Mutations of an antibody Fv against a bacterial PqqD family protein

Target, a PqqD family protein: MLTIDTRLCLSEDVVFQSLGDGQETVLVSLKTGYLYSCNDTTRTFLEAVDGKKTLAEIGRELLAVFKVSEDRVIADLRSLADRMLAEGLVSVANGKSA

Starting Fv, with VH and VL each numbered sequentially: VH: QVQLVQSGAEVKKPGSSVKVSCKASGGTFKILTLSWVRQAPGQGLEWMGWIVPVGGKTNYAQKFQGRVIITADESSNTAYMELNSLKSEDTAVYYCAKPIIIPSSYSFGLDLVNPLIWGQGTMVTVSS VL: DIVLTQTPLSLPVSLGDQASISCRSSQSLVHSNGDTFLHWYLQKPGQSPKLLIYKVSNRFSGVPDRFSGSGSGTDFTLKISRVEAEDLGVYFCSQDTETSPYTFGAGTKLELK

Here is the predicted structure of the unmutated complex.
């Protein structure tokens, strides 16, 4: 389970794009060919991932945009990050490159 | 809605090649995985391979490895399937297909999008 | 490869009958995310396949409520509560749960007696 101090990068094999006209965002893994549908909260997370921010910092950005309790955002964000790591959509940054 | 329009029927001789086109309209082409599936007369469906147009990554079914080439042209929103060294048993309707985008309603939604929408099919007849 | 076995291969009916079609998988179709990636298509004569049911039980947009899907793990069923003339054709199940090749059942032909 990832900690809130973890920094993440999108895997180099991942591309995502909003399909326009509202809420649909599609993410594809170029490694597997799997296609994912993403909602607005997941899209905002994907846009925030840069290898530099911690999950805690991304969580604060999400709280500024979405009206959700802090405890819920942190729990859900860690769950999403764990799923994406398990599926090869993100990787852990900074602590591993040195 | 996204639509897939395929090229017309072809009659080919054994040993030749066929190249079927599939043009996507009404949606984003480059990021969406596109599959080719064939159906011999009176028989079931057989997956041949897929391409992700952005980046050009392909995956071919083992049966067709070495005979099939799937390509995509992002500027025209068109995918192609070329099948070489044709035999009479390659007589089939060839379909392109792509995932249907079904919106997620879940908090932090990340849902695999796998069910397919299909082109109209292209009949390829291989006979001497 | 994951093998999907459909029964029956031919299902003669009268209009207004109930119809039931089985699909059994050689492996569990439950993905690591908890979803089950078993889908049902109808191919009417001379047409391409059309999606009916996705992820076991979800009706696709525009599909009449006389169609229902059920099942779990390896055993799945498509039911038609009252068969209409427009329902005639070949029904097949499909799976795409992992990076393995997509596979399809052999199909069940729904036809008039």
């Amino acid at each position: 389970m990832l900690t809130i101090d973890t920094r993440l990068c999108l895997s180099e094999d991942v591309v995502f794009q909003s399909l326009g006209d509202g809420q649909e965002t599609v993410l594809v893994s170029l490694k597997t060919g799997y296609l994912y549908s993403c909602n607005d909260t997941t899209r905002t997370f994907l846009e925030a991932v840069d290898g530099k921010k911690t999950l805690a910092e991304i969580g604060r950005e999400l709280l500024a945009v979405f009206k959700v309790s802090e405890d819920r955002v942190i729990a859900d964000l860690r769950s999403l990050a764990d799923r994406m790591l398990a599926e090869g959509l993100v990787s852990v940054a900074n602590g591993k490159s040195a | 809605q996204v639509q897939l329009v395929q090229s017309g029927a072809e009659v080919k001789k054994p040993g030749s090649s066929v190249k079927v086109s599939c043009k996507a309209s009404g949606g984003t082409f480059k990021i969406l995985t596109l599959s080719w599936v064939r159906q011999a007369p009176g028989q079931g469906l057989e997956w041949m391979g897929w391409i992700v147009p952005v980046g050009g990554k392909t995956n071919y079914a083992q049966k067709f490895q070495g005979r099939v080439i799937i390509t995509a042209d992002e500027s025209s929103n068109t995918a192609y399937m070329e099948l070489n060294s044709l035999k009479s048993e390659d007589t089939a309707v060839y379909y392109c297909a792509k995932p249907i985008i079904i919106p997620s309603s879940y908090s932090f939604g990340l849902d695999l999008v796998n069910p397919l929408i299909w082109g109209q099919g292209t009949m390829v007849t291989v006979s001497s | 490869d994951i093998v999907l076995t459909q029964t029956p291969l031919s299902l003669p009916v009268s209009l207004g009958d109930q119809a039931s079609i089985s699909c059994r998988s050689s492996q569990s179709l439950v993905h690591s995310n908890g979803d089950t990636f078993l889908h049902w298509y109808l191919q009417k004569p001379g047409q391409s396949p059309k999606l009916l049911i996705y992820k076991v039980s979800n009706r696709f947009s525009g599909v009449p409520d006389r169609f229902s899907g059920s099942g779990s793990g390896t055993d799945f069923t498509l039911k038609i509560s009252r068969v209409e003339a427009e329902d005639l054709g070949v029904y097949f199940c499909s799976q795409d749960t992992e990076t393995s090749p997509y596979t399809f059942g052999a199909g069940t032909k729904l036809e008039l007696k």

All structures and outcomes were computed rather than measured, and real binding may differ from these predictions.

1. With VH G109->L, predicted affinity decreased. In the starting design, this CDR-H3 glycine made main-chain hydrogen bonds to target N39 and T42, whereas the mutant could not be placed reliably on the target. A backbone lying so close to the surface may have left no room for a side chain. The starting design remained the current lead.

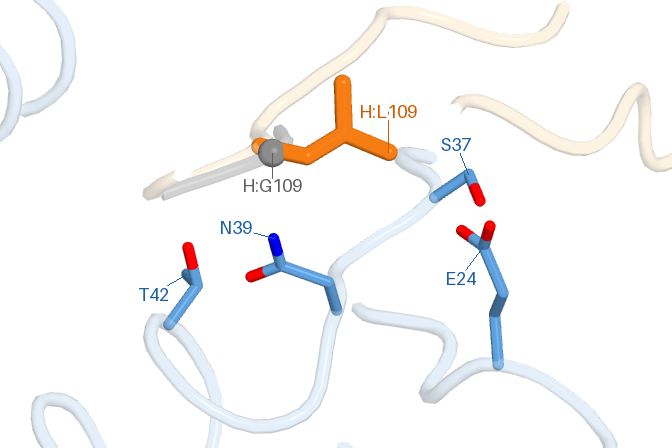
VH G109->L near target S37, N39 and T42, with the old side chain in gray, the new one in orange and target residues in blue. In every panel, a dashed line is a polar contact in that particular model; the text goes by what most predictions agree on, which may be fewer bonds.

2. Combining VH G109->I with VL H31->E gave a far poorer predicted binder, which was discarded. VL H31, in CDR-L1, had only grazed target Y34 and E87, and the new binding mode was uncertain. A glutamate near target E87 could have been repulsive, but the result also fitted a need for glycine at VH 109.

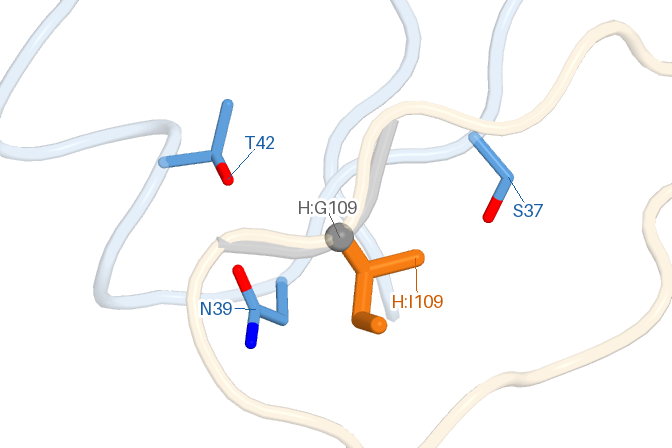
VH G109->I with target S37, N39 and T42.

3. After VL D96->N, the modelled interface improved, and this mutant became the current lead. The CDR-L3 aspartate had no consistent target contact, while the asparagine hydrogen-bonded to target Y34 through its backbone. Removing the charge may therefore have helped indirectly, by letting the loop settle against the tyrosine. Elsewhere, a backbone bond to target R83 passed from VH L110 to VH F108, and VH L32 left target L35.

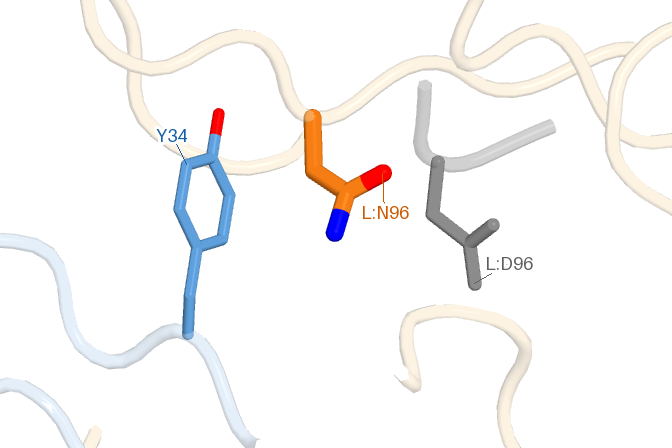
VL D96->N beside target Y34.

4. Predicted affinity was lower for VH L112->M with VL F37->M, and neither was kept. In CDR-H3, methionine rested against target Y34 and Y36 as leucine had, although VH V113 lost its packing with target L35. Neither residue at VL 37, in CDR-L1, engaged the target steadily. The branched leucine may have fitted the tyrosines better than a flexible chain, but the two effects could not be separated.

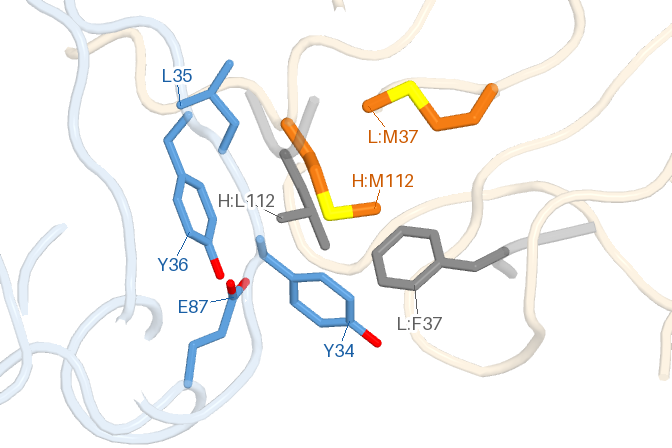
VH L112->M and VL F37->M with target Y34, L35, Y36 and E87.

5. The CDR-H3 mutations VH P103->F and VH D111->L together increased predicted affinity, giving a new current lead. Phenylalanine lay against target E24 as proline had, and leucine preserved the main-chain pairing with target S37. VH G109 lost a bond to target N39, and VH V113 loosened from target L35 and Y36, so the contacts did not explain the gain. More nonpolar surface, or one less negative charge against an acidic target, may have contributed.

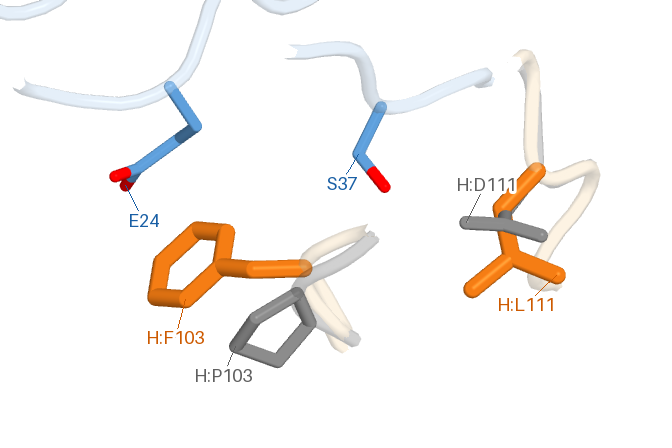
VH D111->L and VH P103->F with target E24 and S37.

6. The modelled interface deteriorated sharply with VH S104->G and VH Y106->W, both in CDR-H3, and the pair was dropped. Position 104 remained peripheral, but tryptophan lacked the backbone bond that tyrosine had made to target N39. VH S107 and G109 gained hydrogen bonds nearby, while VH F108 lost its bond to target T41 and VH N114 left target Y34. Added flexibility, added bulk or both may have rearranged the loop.

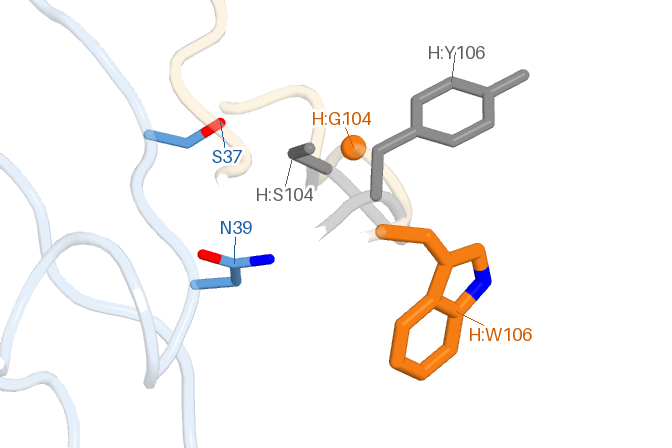
VH Y106->W and VH S104->G near target S37 and N39.

7. The mutant carrying VH V113->P and VL T99->D was a much poorer predicted binder and was set aside. The original residues, in CDR-H3 and CDR-L3, had only brushed target L35 and Y34, respectively, yet no dependable complex emerged without them. Proline lacks an amide hydrogen and restricts the backbone, so it could have distorted the segment running along the target strand.

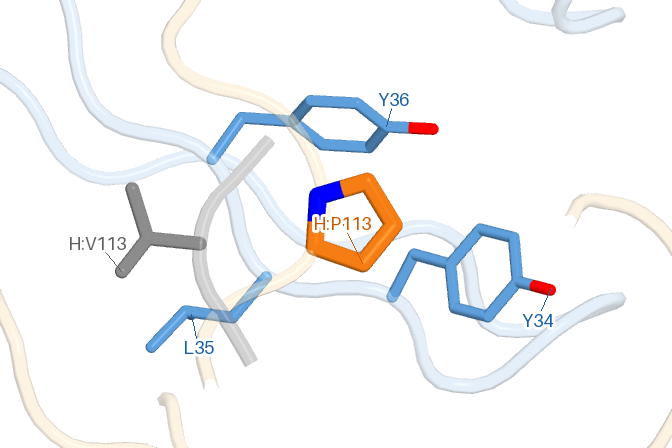
VH V113->P with target Y34, L35 and Y36.

8. Pairing VH L112->G with VL E98->Q lowered predicted affinity greatly, leaving the current lead unchanged. Glycine gave up the leucine's packing against target Y34 and Y36. The CDR-L3 glutamine kept its backbone bond to target Y34 and also leaned on that residue, while VH K57, F108 and G109 gained contacts. These additions apparently could not make up for the missing hydrophobic side chain.

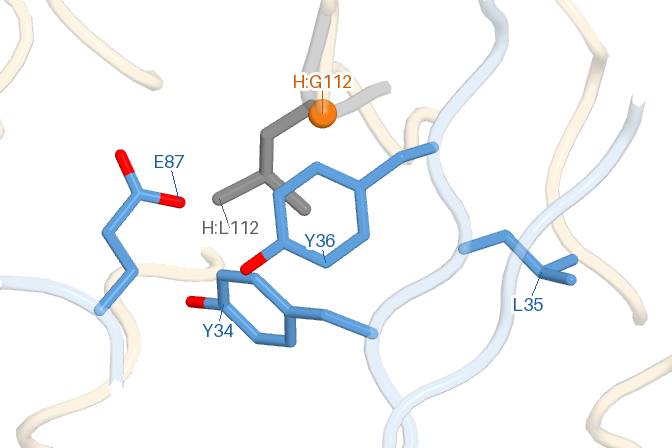
VH L112->G with target Y34, L35, Y36 and E87.

9. VH S107->R left predicted affinity essentially unchanged and was not adopted. The CDR-H3 serine had made glancing contact with target N39 and T41, whereas arginine lay against target T41 and V68. VH F108 and G109 also gained backbone bonds to target T42 and N39. The position evidently had room for a long side chain, but the extra contacts brought no net benefit.

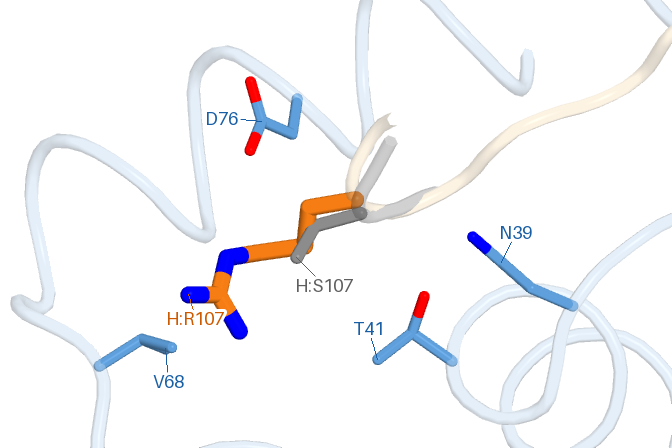
VH S107->R near target N39, T41, V68 and D76.

10. Predicted affinity decreased steeply with VH F103->L and VH L112->F, so both were rejected. Each new residue kept its predecessor's partners: target E24 for position 103, and target Y34 and Y36 for position 112. VH V113 regained target Y36, but VH L110 lost target L80 and VH N114 lost target Y34. The larger ring at 112 may have displaced its neighbors, although the mutation at 103 could also have mattered.

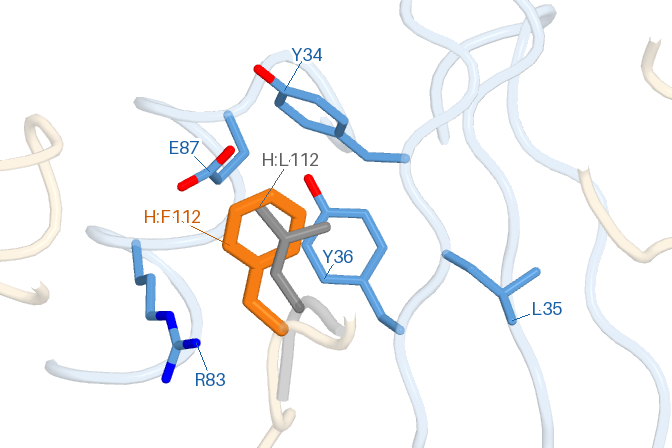
VH L112->F with target Y34, Y36, R83 and E87.

11. With VH L112->G and VH N114->F, the modelled interface deteriorated severely, and the current lead stood. Glycine again gave up both target tyrosines, while CDR-H3 position 114 exchanged target Y34 for L35, which VH L32 now also reached. A nearby aromatic ring thus did not appear to replace the leucine's hold on the tyrosines.

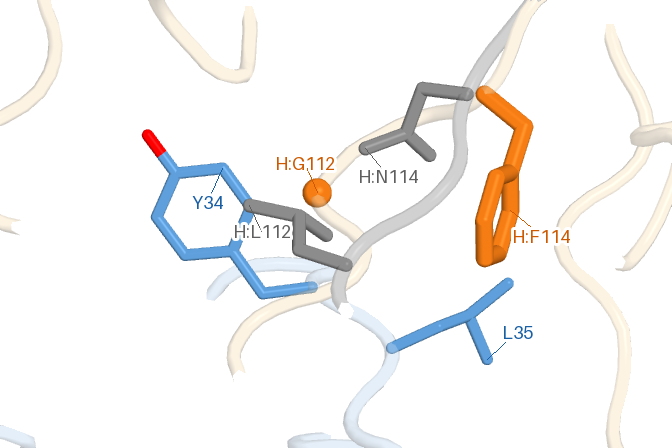
VH L112->G and VH N114->F near target Y34 and L35, with the old binder laid onto the new pose.

12. VH L111->W together with VH V113->M produced a far poorer predicted binder that was not taken forward. The leucine had been paired backbone to backbone with target S37, and the valine had lightly touched target L35. The mutant's position on the target was too uncertain to assign contacts. Enlarging both side chains may have crowded CDR-H3 away from the strand.

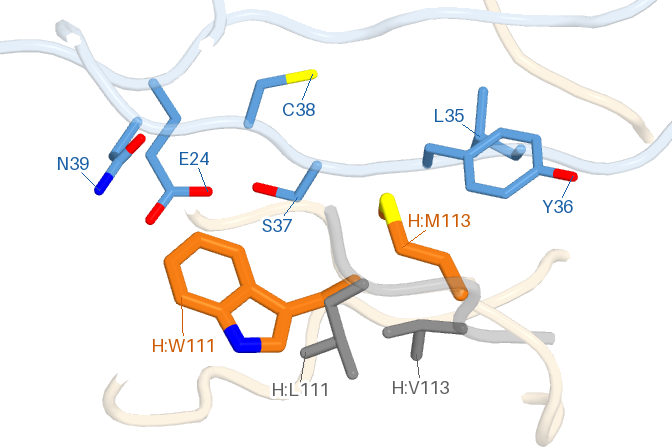
VH L111->W and VH V113->M with target E24, L35, Y36 and S37.

13. Predicted affinity was higher with VH T28->I and VL T99->D, and this mutant became the current lead. In CDR-H1, isoleucine met target L19 as threonine had, plausibly offering it a better hydrophobic partner. The aspartate stayed at the fringe of target Y34, and VH L110 lost contact with target L80. Neither mutation was tested alone, but the tolerance of VL D99 here pointed to the proline as the likelier problem in mutant 7.

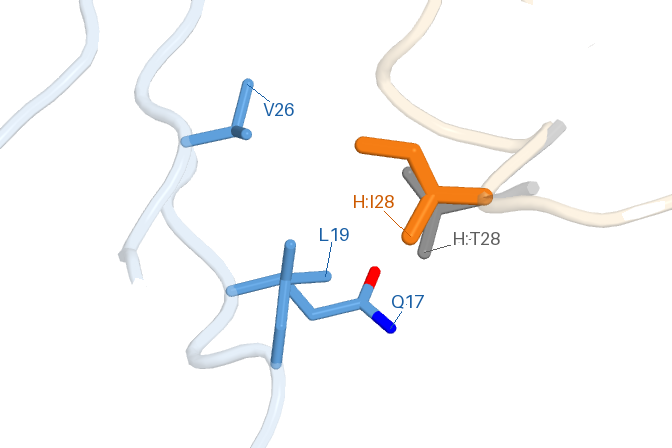
VH T28->I with target Q17, L19 and V26.

14. The modelled interface was about as good with VH Y106->D and VH S107->P, which were not retained. Aspartate preserved the backbone bond to target N39, suggesting that this bond did not require an aromatic ring. Proline replaced the serine's packing on target T41 with looser contacts to target N39, T41 and D76. Gains by VH F108, G109 and L110 may have offset that loss.

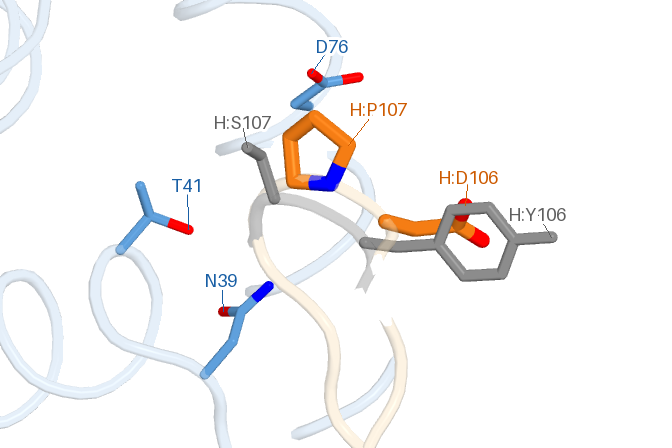
VH S107->P and VH Y106->D near target N39, T41 and D76.

15. On its own, VH W50->S caused a large decrease in predicted affinity and was discarded. The CDR-H2 tryptophan had covered target T32 and G33, whereas serine made no lasting contact. Because a target glycine leaves its backbone exposed, a broad, flat ring was probably well suited to this spot. New backbone bonds from VH F108 and G109 did not compensate.

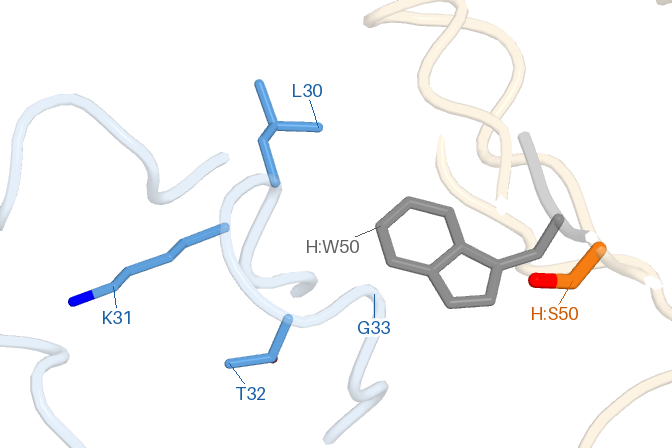
VH W50->S with target L30, K31, T32 and G33.

16. Predicted affinity was lower after VH I31->F and VL S100->A, and the current lead was kept. The CDR-H1 isoleucine had sat against target V15, Q17, V26 and V28. Phenylalanine reached target F16 but lost V28, and VH I101 lost target V26, although VL N33 gained a hydrogen bond to target E87. Neither residue at VL 100, in CDR-L3, contacted the target steadily, so a poorer fit of the ring among the valines seemed the likelier cause.

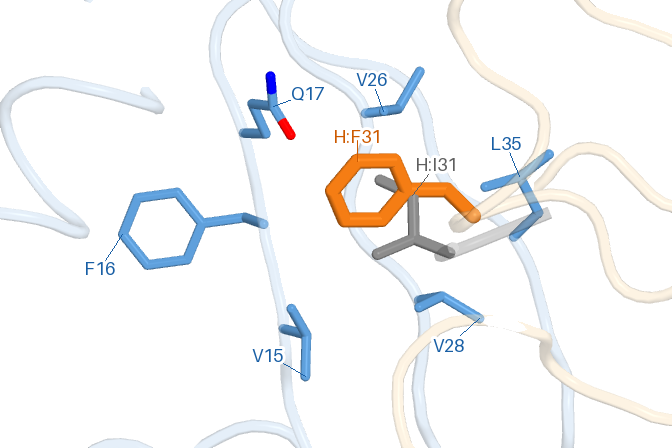
VH I31->F with target V15, F16, Q17, V26 and V28.

17. For VH I102->H with VH L110->Y, both in CDR-H3, the modelled interface deteriorated greatly, and the pair was abandoned. Histidine maintained the backbone bond to target S37, but tyrosine lost the leucine's packing against target Y36 and only skimmed S37. Contacts gained by VH S107, VL N33 and VL F37 did not rescue the mutant. The larger, more polar tyrosine may have been unable to occupy the leucine's site, though the histidine could have contributed.

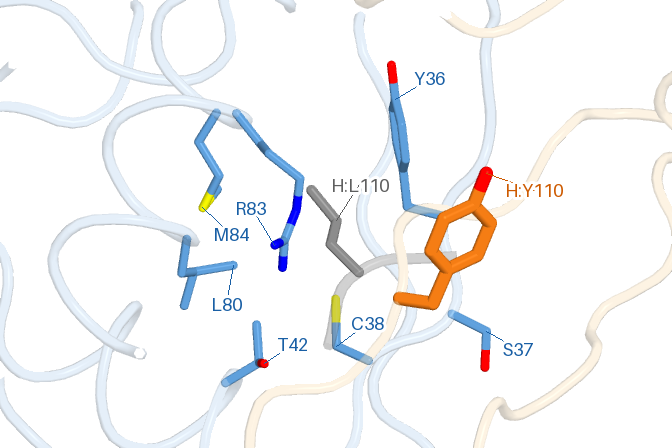
VH L110->Y with target Y36, S37, L80 and R83.

18. VH P99->R made the Fv a much poorer predicted binder and was not kept. This proline, at the base of CDR-H3, had rested on target L35, and no trustworthy arrangement was found with arginine. The mutation probably both relaxed the loop and forced a long, charged side chain against a hydrophobic surface.

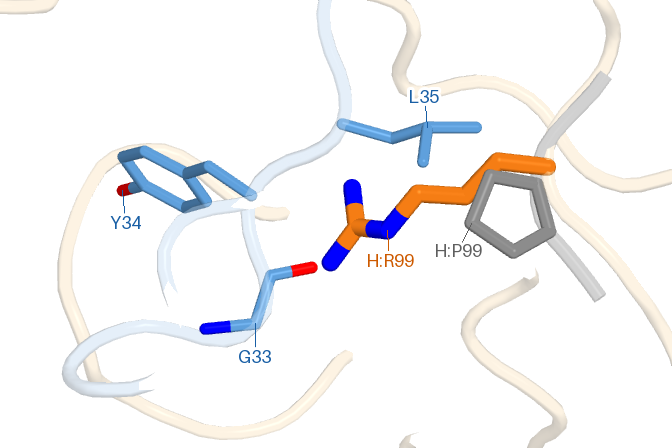
VH P99->R with target G33, Y34 and L35.

The best design overall was mutant 13, which carried VH T28->I, P103->F and D111->L, together with VL D96->N and T99->D. Its predicted affinity was far higher than that of the starting design, although confidence in its modelled interface was only moderate.

Final Fv: VH: QVQLVQSGAEVKKPGSSVKVSCKASGGIFKILTLSWVRQAPGQGLEWMGWIVPVGGKTNYAQKFQGRVIITADESSNTAYMELNSLKSEDTAVYYCAKPIIIFSSYSFGLLLVNPLIWGQGTMVTVSS VL: DIVLTQTPLSLPVSLGDQASISCRSSQSLVHSNGDTFLHWYLQKPGQSPKLLIYKVSNRFSGVPDRFSGSGSGTDFTLKISRVEAEDLGVYFCSQNTEDSPYTFGAGTKLELK

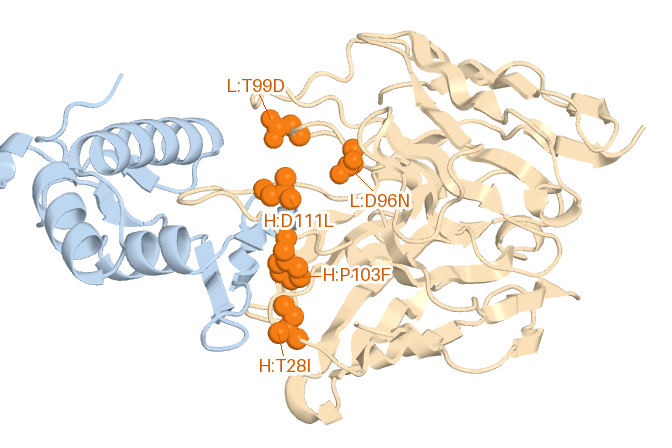
The whole final complex, with the target in pale blue, the binder in pale orange and side chains that differ from the start as orange spheres.

Taken together, the predictions favored a binder that followed the target strand from G33 to S37, combining backbone hydrogen bonds with closely fitted nonpolar side chains. The clearest preferences were a broad aromatic at VH 50 over target T32 and G33, and proline at VH 99 against target L35. Paired mutations also supported leucine at VH 110 and 112 against the target tyrosines, and branched aliphatic residues at VH 28 and 31 against target L19 and the valine patch. A neutral asparagine was preferred to aspartate at VL 96, near target Y34, and the combination of VH F103 and L111 was favored near target E24 and S37.

Against the helices, the models favored keeping glycine at VH 109, beside target T42. Its neighbor VH F108 contacted target T41, L62, D76 and L77, but was never varied. VH 107 accepted quite different side chains without gain. The predictions argued against shrinking VH W50 or L112, placing arginine at VH 99, and adding bulk at VH 109. Larger residues across VH 110 to 113, or proline at VH 113, also generally fared badly, the exception being leucine for aspartate at 111, though each was tested alongside another mutation. Extra contacts elsewhere did not make up for disturbing this close fit.